Biochemist: A lone tryptophan sits among the helices of the site on our target, a PIN domain-containing protein from Rhizobiaceae.

The target sequence is: MTMAFLLDTCVLSESSKPKPHPSVIDFFNSAEDLIIPVAALMELQMGIMKVCETSPLKAVRLSNWYQRLTSGEIPIAQTDRLVCEVWGTLAADPRLRHLVIPRPETKRLRAGQDMHIAAAALVHRAAIATFNVKDFLLIDSYYPLPGIYNPMEGVWHTRMEPLYGGQLLNAQ

The starting minibinder, 71 residues long, is: NSSEEFNEDDLEEAEKEYEETKKEREEKGGTDPELSSKLARLYFKILILQERKDFPDDDNVFADWFNERYN

Folding the sequences together gives this model.
Amino acid sequence: MTMAFLLDTCVLSESSKPKPHPSVIDFFNSAEDLIIPVAALMELQMGIMKVCETSPLKAVRLSNWYQRLTSGEIPIAQTDRLVCEVWGTLAADPRLRHLVIPRPETKRLRAGQDMHIAAAALVHRAAIATFNVKDFLLIDSYYPLPGIYNPMEGVWHTRMEPLYGGQLLNAQ
Amino acid sequence: NSSEEFNEDDLEEAEKEYEETKKEREEKGGTDPELSSKLARLYFKILILQERKDFPDDDNVFADWFNERYN
Repeated sequence: MTMAFLLDTCVLSESSKPKPHPSVIDFFNSAEDLIIPVAALMELQMGIMKVCETSPLKAVRLSNWYQRLTSGEIPIAQTDRLVCEVWGTLAADPRLRHLVIPRPETKRLRAGQDMHIAAAALVHRAAIATFNVKDFLLIDSYYPLPGIYNPMEGVWHTRMEPLYGGQLLNAQ
Repeated sequence: NSSEEFNEDDLEEAEKEYEETKKEREEKGGTDPELSSKLARLYFKILILQERKDFPDDDNVFADWFNERYN
């Protein structure tokens, strides 16, 4: 069974550039299964609306790109009841609270979308493709994720191994 | 390097391959997983090439914004 990739917002938005990073182009050309999580679409739309505050014509361009991204052949992983339940489990963990409610000192305005993507990754048994591995590594340390891959670097930060050498364990 | 592989001449070729692959998948019942994965990859390629064609002035900071985890 091949490993699918849930695409974090940063990876998706790289495809909005006329000249994306070459390593990310290579990733898009070679990955077997690419999936867009609903969480990433939420962030993209919010970002486009924020761009509209300073650059309305660019926001129109990005909105057209967003519409093309979401209307084509790339599967979108829905946030169903099971994703919500897993998200609630992660978000209730006090060790991960700052990923839901941002600390006042941080420059990050968003909270919780990394947690939403992680919940979807657990439900869909998919690796997360992201340039920003820190928060996913923290989640992984308590709730092992299927994998964390950085296509900018071409590096797996975590990856669950297939259990072929442990086939006896899996057959159990 | 790899970013320079996508130019306007490549857009027409990618669109042709996309339509041929889409037709092939339809002939095989519309659900072939290898063809579906190929269509998704071609779709990303077309998206990137279309942006290069439509907006050759490469001053797009939108993606950098998300790379900074929301500015």

How do they meet?

Structural biologist: Binder helix 2 lies over a hydrophobic patch including target F28, L69 and I74, and reaches that tryptophan, W65. Helix 3 covers the area around target G47 and I48. All structures and binding effects here are computed, with nothing measured.

Biochemist: Each step alters the best design so far. What does the binder swap L47W, in helix 2, do?

Structural biologist: It ranks far worse. The leucine rests against target R68 and L69, whereas the tryptophan variant cannot be placed reliably. The ring may be too bulky.

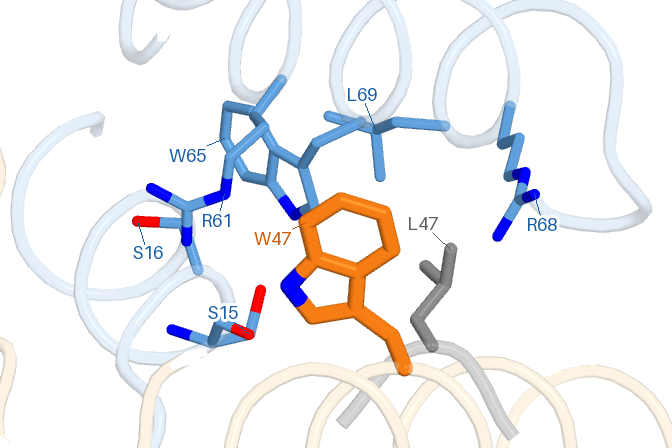
L47W, with the old side chain gray, the new one orange, and target residues including W65, R68 and L69 blue. Each close-up shows one of several predicted models, with close polar atoms joined by dashes; some don't hold up in repeat predictions, and the text doesn't count them.

Biochemist: And A63L, in helix 3?

Structural biologist: Predicted binding is weaker. Alanine touches target S13 and K17; leucine keeps only K17, and binder F66 loses target L44. The larger side chain may nudge the helix away.

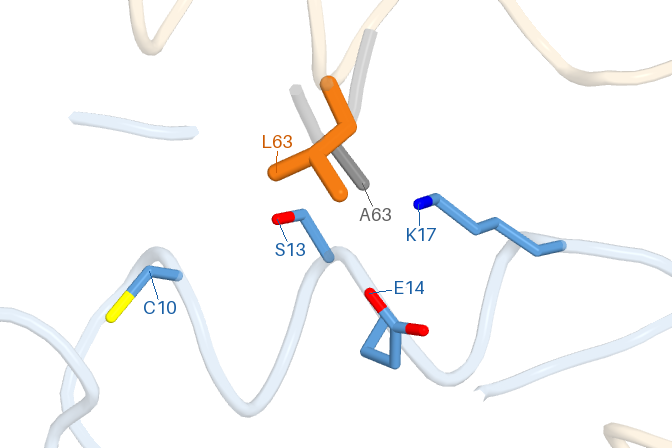
A63L beside target S13 and K17.

Biochemist: What about Q50E, in helix 2?

Structural biologist: It is predicted to be harmless, with no real gain, and is not kept. Glutamine only grazes target R68, while glutamate forms a salt bridge with it. Binder Y18 loses its hydrogen bond to target E73, possibly offsetting that.

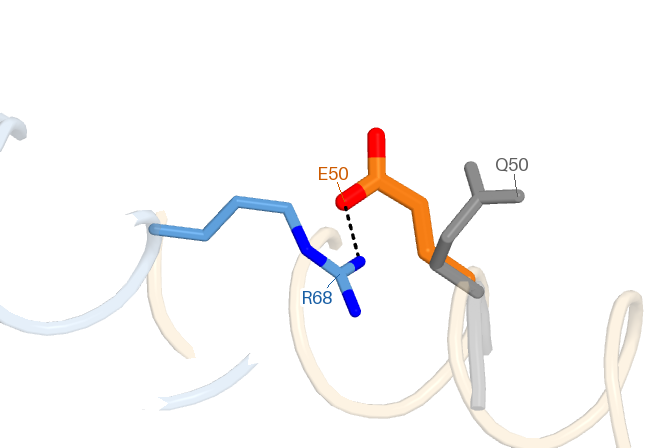
Q50E beside target R68.

Biochemist: How does A40L, in the same helix, fare?

Structural biologist: It is expected to reduce affinity. Leucine keeps alanine's contact with target I74 and adds D33 and L34, but binder S37 loses its hydrogen bond to target D33, and binder F44 loses target L12. The bulk seems to unsettle its neighbours.

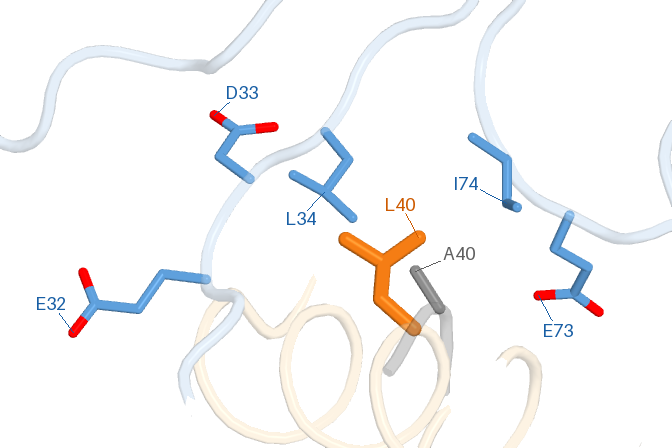
A40L with target D33, L34 and I74.

Biochemist: And L47F?

Structural biologist: Predicted binding is much weaker. No trustworthy arrangement emerges, so I can only infer that a rigid ring fits beside target R68 and L69 less well than leucine.

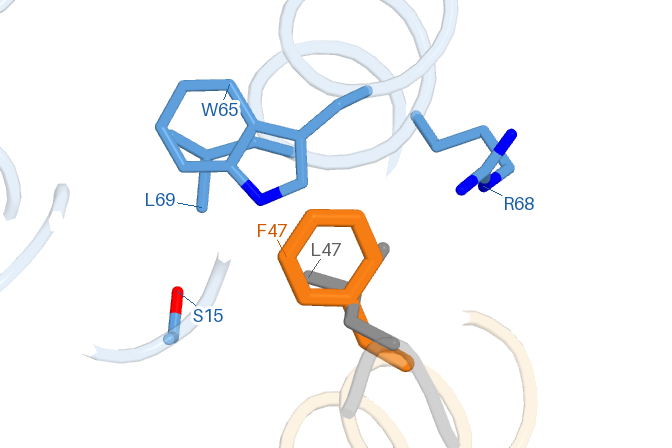
L47F near target W65, R68 and L69.

Biochemist: What happens with D58Y, in the loop before helix 3?

Structural biologist: It ranks worse. Tyrosine retains aspartate's contact with target P18 and also reaches K58 and R61, so the contacts don't explain the drop. Negative charge may suit those basic neighbours better.

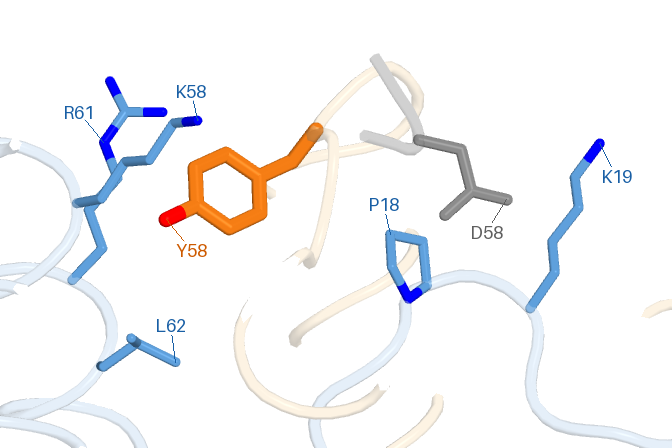
D58Y with target P18, K58 and R61.

Biochemist: And F44Y, in helix 2?

Structural biologist: It is predicted to diminish binding sharply. Phenylalanine nestles among target L7, L12, S15, F28, L34, L69 and I74; with tyrosine, the binder's placement becomes uncertain. Burying a hydroxyl in that greasy pocket could cause crowding and cost hydrogen bonds to water.

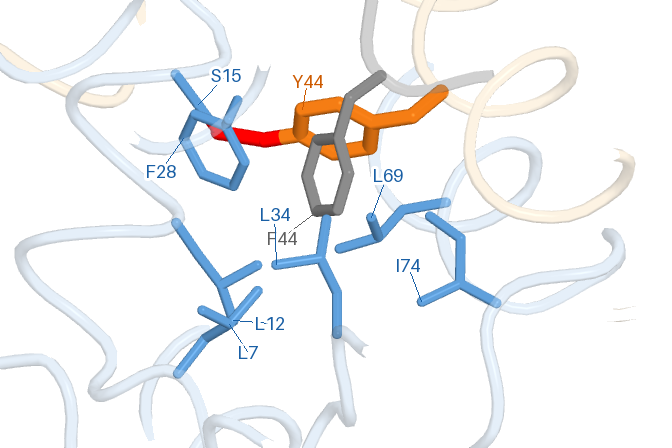
F44Y with target L7, L12, F28 and L34.

Biochemist: What about R41F, a turn earlier?

Structural biologist: It ranks far worse. Arginine leans on target S30 and hydrogen-bonds to the backbone of A31. The variant gives no dependable complex, perhaps partly because phenylalanine cannot supply that bond.

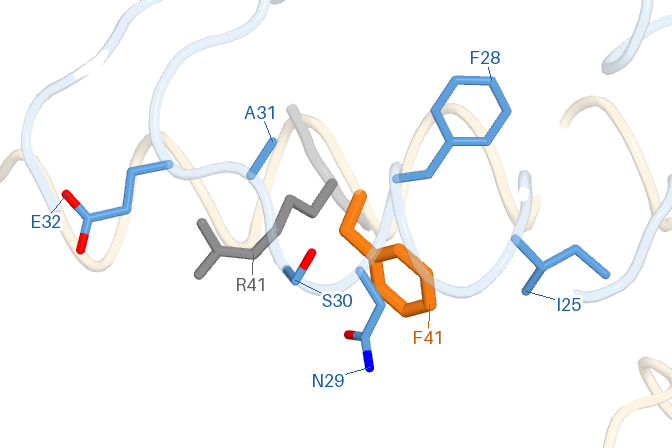
R41F near target S30, A31 and E32.

Biochemist: And L47Y?

Structural biologist: It is predicted to be very harmful, so the starting design still stands. Leucine's fit against target R68 and L69 again gives way to an unresolved placement. All three aromatics behave alike, suggesting limited room.

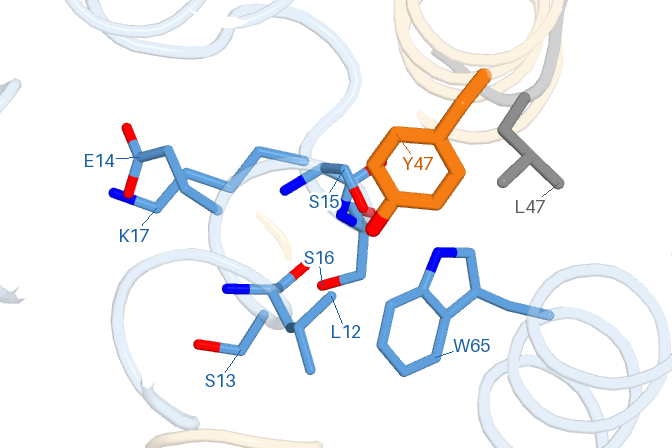
L47Y laid onto the earlier design's pose, near target S15, S16 and W65.

Biochemist: What do F62A and Y70F do together in helix 3?

Structural biologist: They are expected to enhance affinity, and both carry forward. Binder F62 lay against target S13, L44, G47, I48 and L62; alanine instead meets K58 and R61. Binder position 70 leaves target R110 and just brushes E43, while binder D59 gains a salt bridge to target K19. Helix 3 appears to resettle, though neither swap can be credited alone.

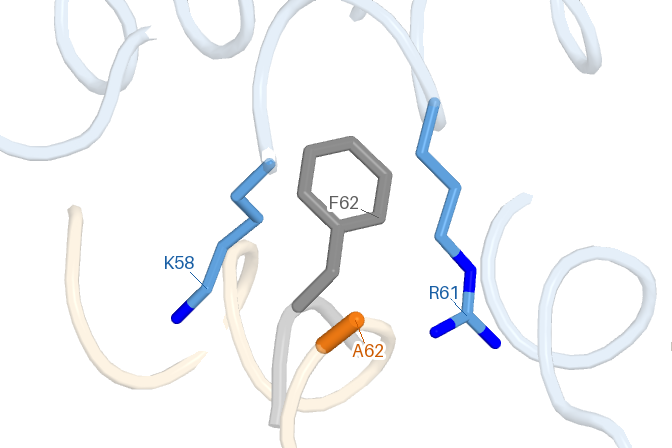
F62A, with the old binder laid onto the new pose, beside target K58 and R61.

Biochemist: How about F55A in the loop with D64Q in helix 3?

Structural biologist: That pair ranks far worse than the best design so far. Alanine keeps phenylalanine's contact with target R61 and adds P18, but glutamine gives up aspartate's salt bridge to target K17. Binder D58 and D59 also lose their bridges to target R61 and K19. Lost charge pairing is a plausible cause, but the swaps aren't separated.

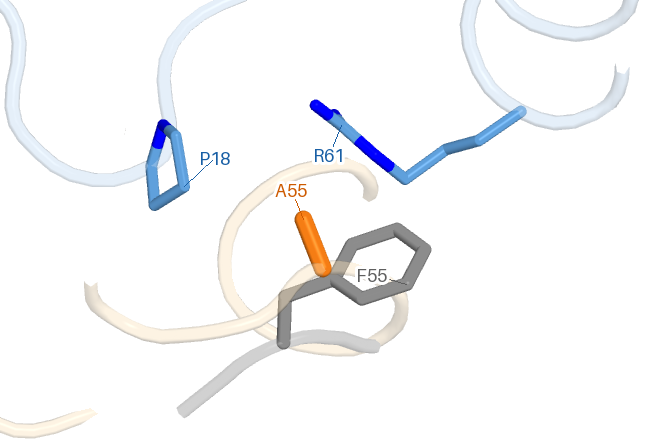
F55A beside target P18 and R61.

Biochemist: And the loop swap D59M?

Structural biologist: Predicted binding is far weaker. Methionine still touches target K19 but cannot replace aspartate's salt bridge, which suggests that the charge matters.

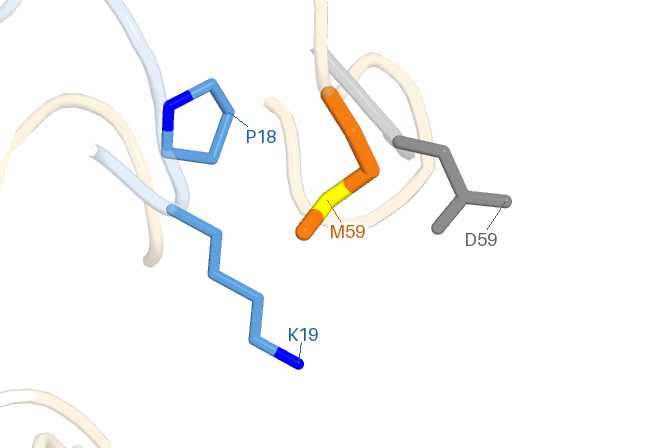
D59M with target P18 and K19.

Biochemist: What does W65E do in the binder's helix 3?

Structural biologist: It is predicted to boost binding and is kept. Tryptophan covered target L44, G47, I48, V51 and L62; glutamate instead forms a salt bridge with target K58. Binder F66 picks up target G47 and I48, so the design seems to gain a charge pair while keeping that surface covered.

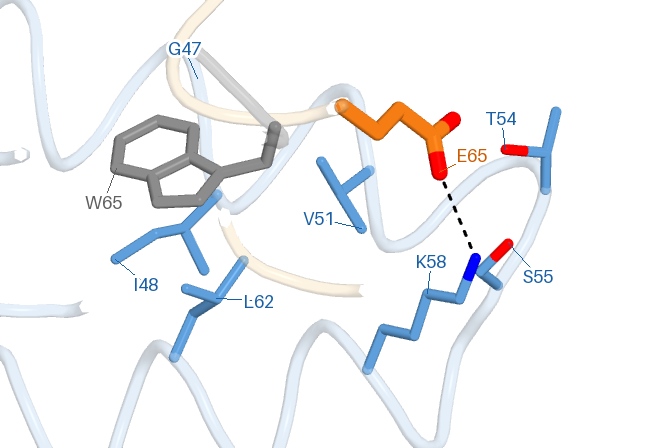
W65E near target V51, K58 and L62.

Biochemist: And F44N, back in helix 2?

Structural biologist: It is expected to reduce affinity. Asparagine hydrogen-bonds to target S15 and touches I74, but abandons the rest of phenylalanine's pocket. A polar bond probably cannot repay that lost burial.

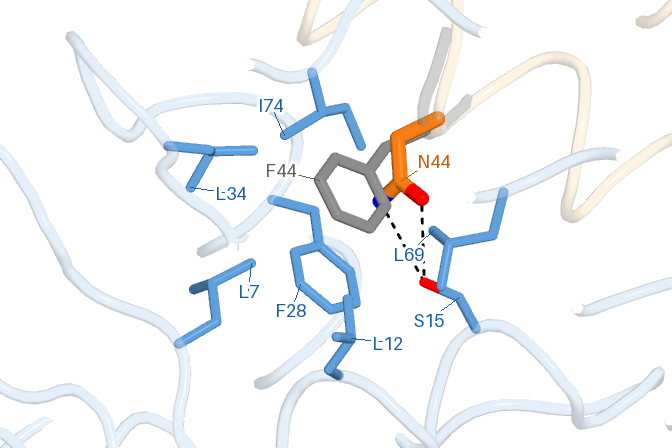
F44N with target S15, F28 and I74.

Biochemist: How does F66L fare in helix 3?

Structural biologist: It ranks better and joins the best design so far. Leucine keeps target G47, I48 and L62 while giving up S13, L44, V51 and W65. Elsewhere, binder A62 gains target L62, and binder F6 gains target I25. A smaller side chain may let the binder seat more comfortably.

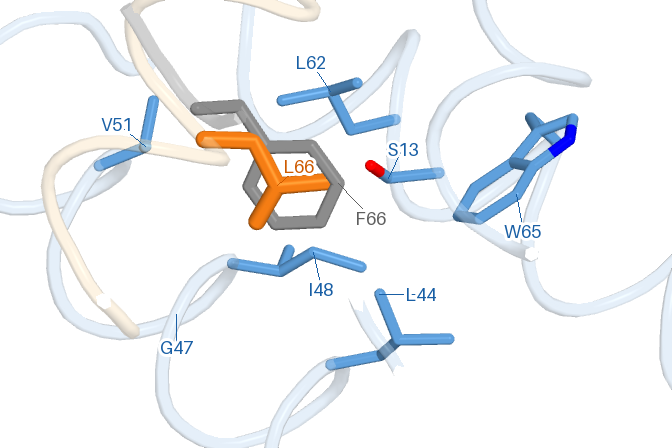
F66L among target G47, I48 and L62.

Biochemist: What about Q50E on this background?

Structural biologist: Predicted binding is essentially unchanged, so glutamine stays. A glancing contact with target R68 again becomes a salt bridge, while binder A62 loses target L62. An added charge pair need not help.

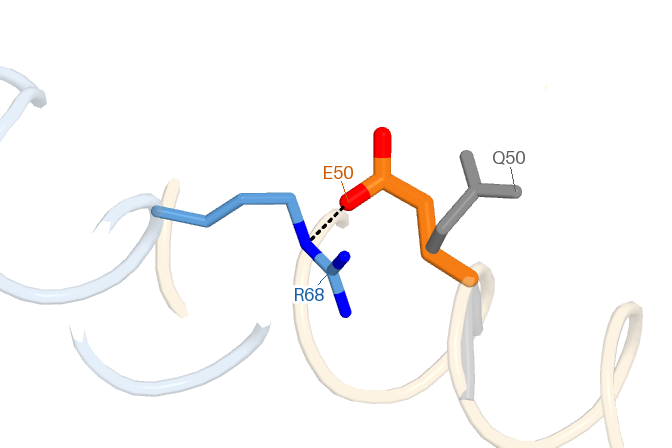
Q50E next to target R68.

Biochemist: And L47Q with D59Q?

Structural biologist: Together they are predicted to diminish binding greatly. Binder Q47 hydrogen-bonds to target R68 but loses leucine's contact with L69, and binder Q59 touches target K19 without the salt bridge. The latter echoes D59M, though either swap could contribute.

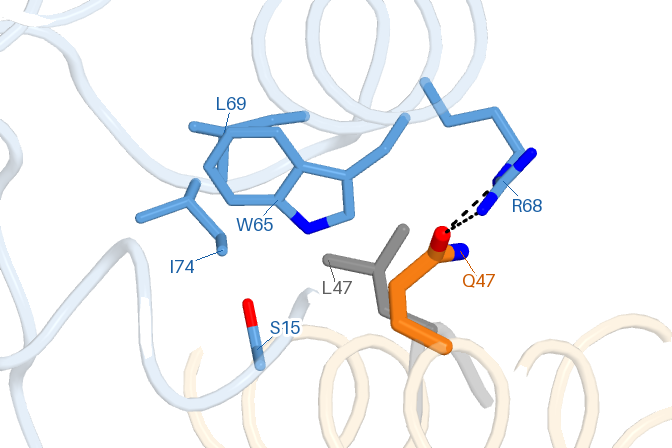
L47Q near target R68 and L69.

Biochemist: What about E4M, in the N-terminal loop, with L66W?

Structural biologist: The pair ranks worse. Methionine loses glutamate's contact with target P22. Tryptophan spreads beyond leucine's footprint to target S13, L44, V51 and W65 and hydrogen-bonds to S16, but binder E65 loses target V51 and T54. Crowding is plausible, although E4M may share responsibility.

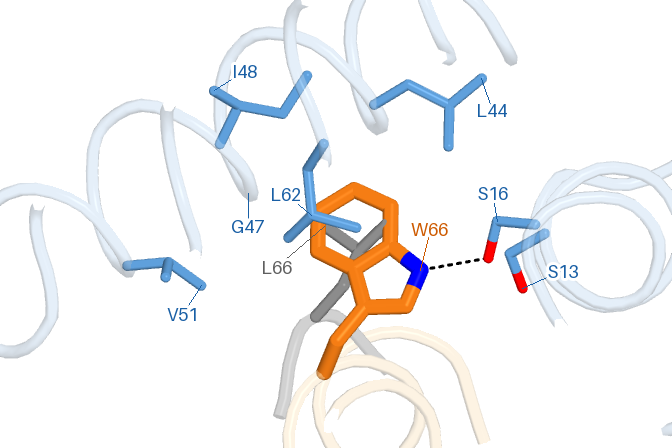
L66W with target S16, L44, I48 and V51.

Biochemist: Which design comes out best overall?

Structural biologist: The one carrying F62A, W65E, F66L and Y70F. It ranks far better than the start, and its interface is predicted with confidence.

Its sequence is: NSSEEFNEDDLEEAEKEYEETKKEREEKGGTDPELSSKLARLYFKILILQERKDFPDDDNVAADELNERFN

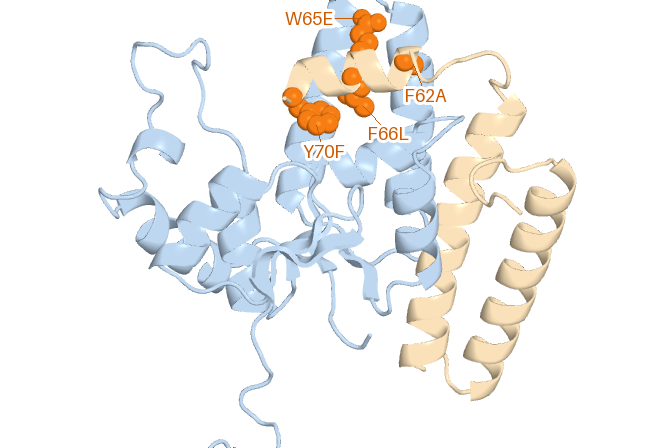
The final complex, with the target pale blue, the binder pale orange and side chains that differ from the start as orange spheres.

Biochemist: So what does this target want from a binder?

Structural biologist: In helix 2, the predictions favor phenylalanine at 44 for the hydrophobic pocket, leucine at 47 against target R68 and L69, a small alanine at 40, and arginine at 41 bonding to the target backbone. They favor acidic residues at binder 58, 59 and 65, facing target R61, K19 and K58 respectively. In helix 3, they prefer leucine at 66 over target G47 and I48, with binder A62 and F70 supported only as a pair.

They disfavor aromatics at binder 41, 47 and 58, polar groups at 44, leucine's extra bulk at 40 or 63, and losing the charge at 59. Fit and well-placed charge appear to matter more than touching as much of the target as possible.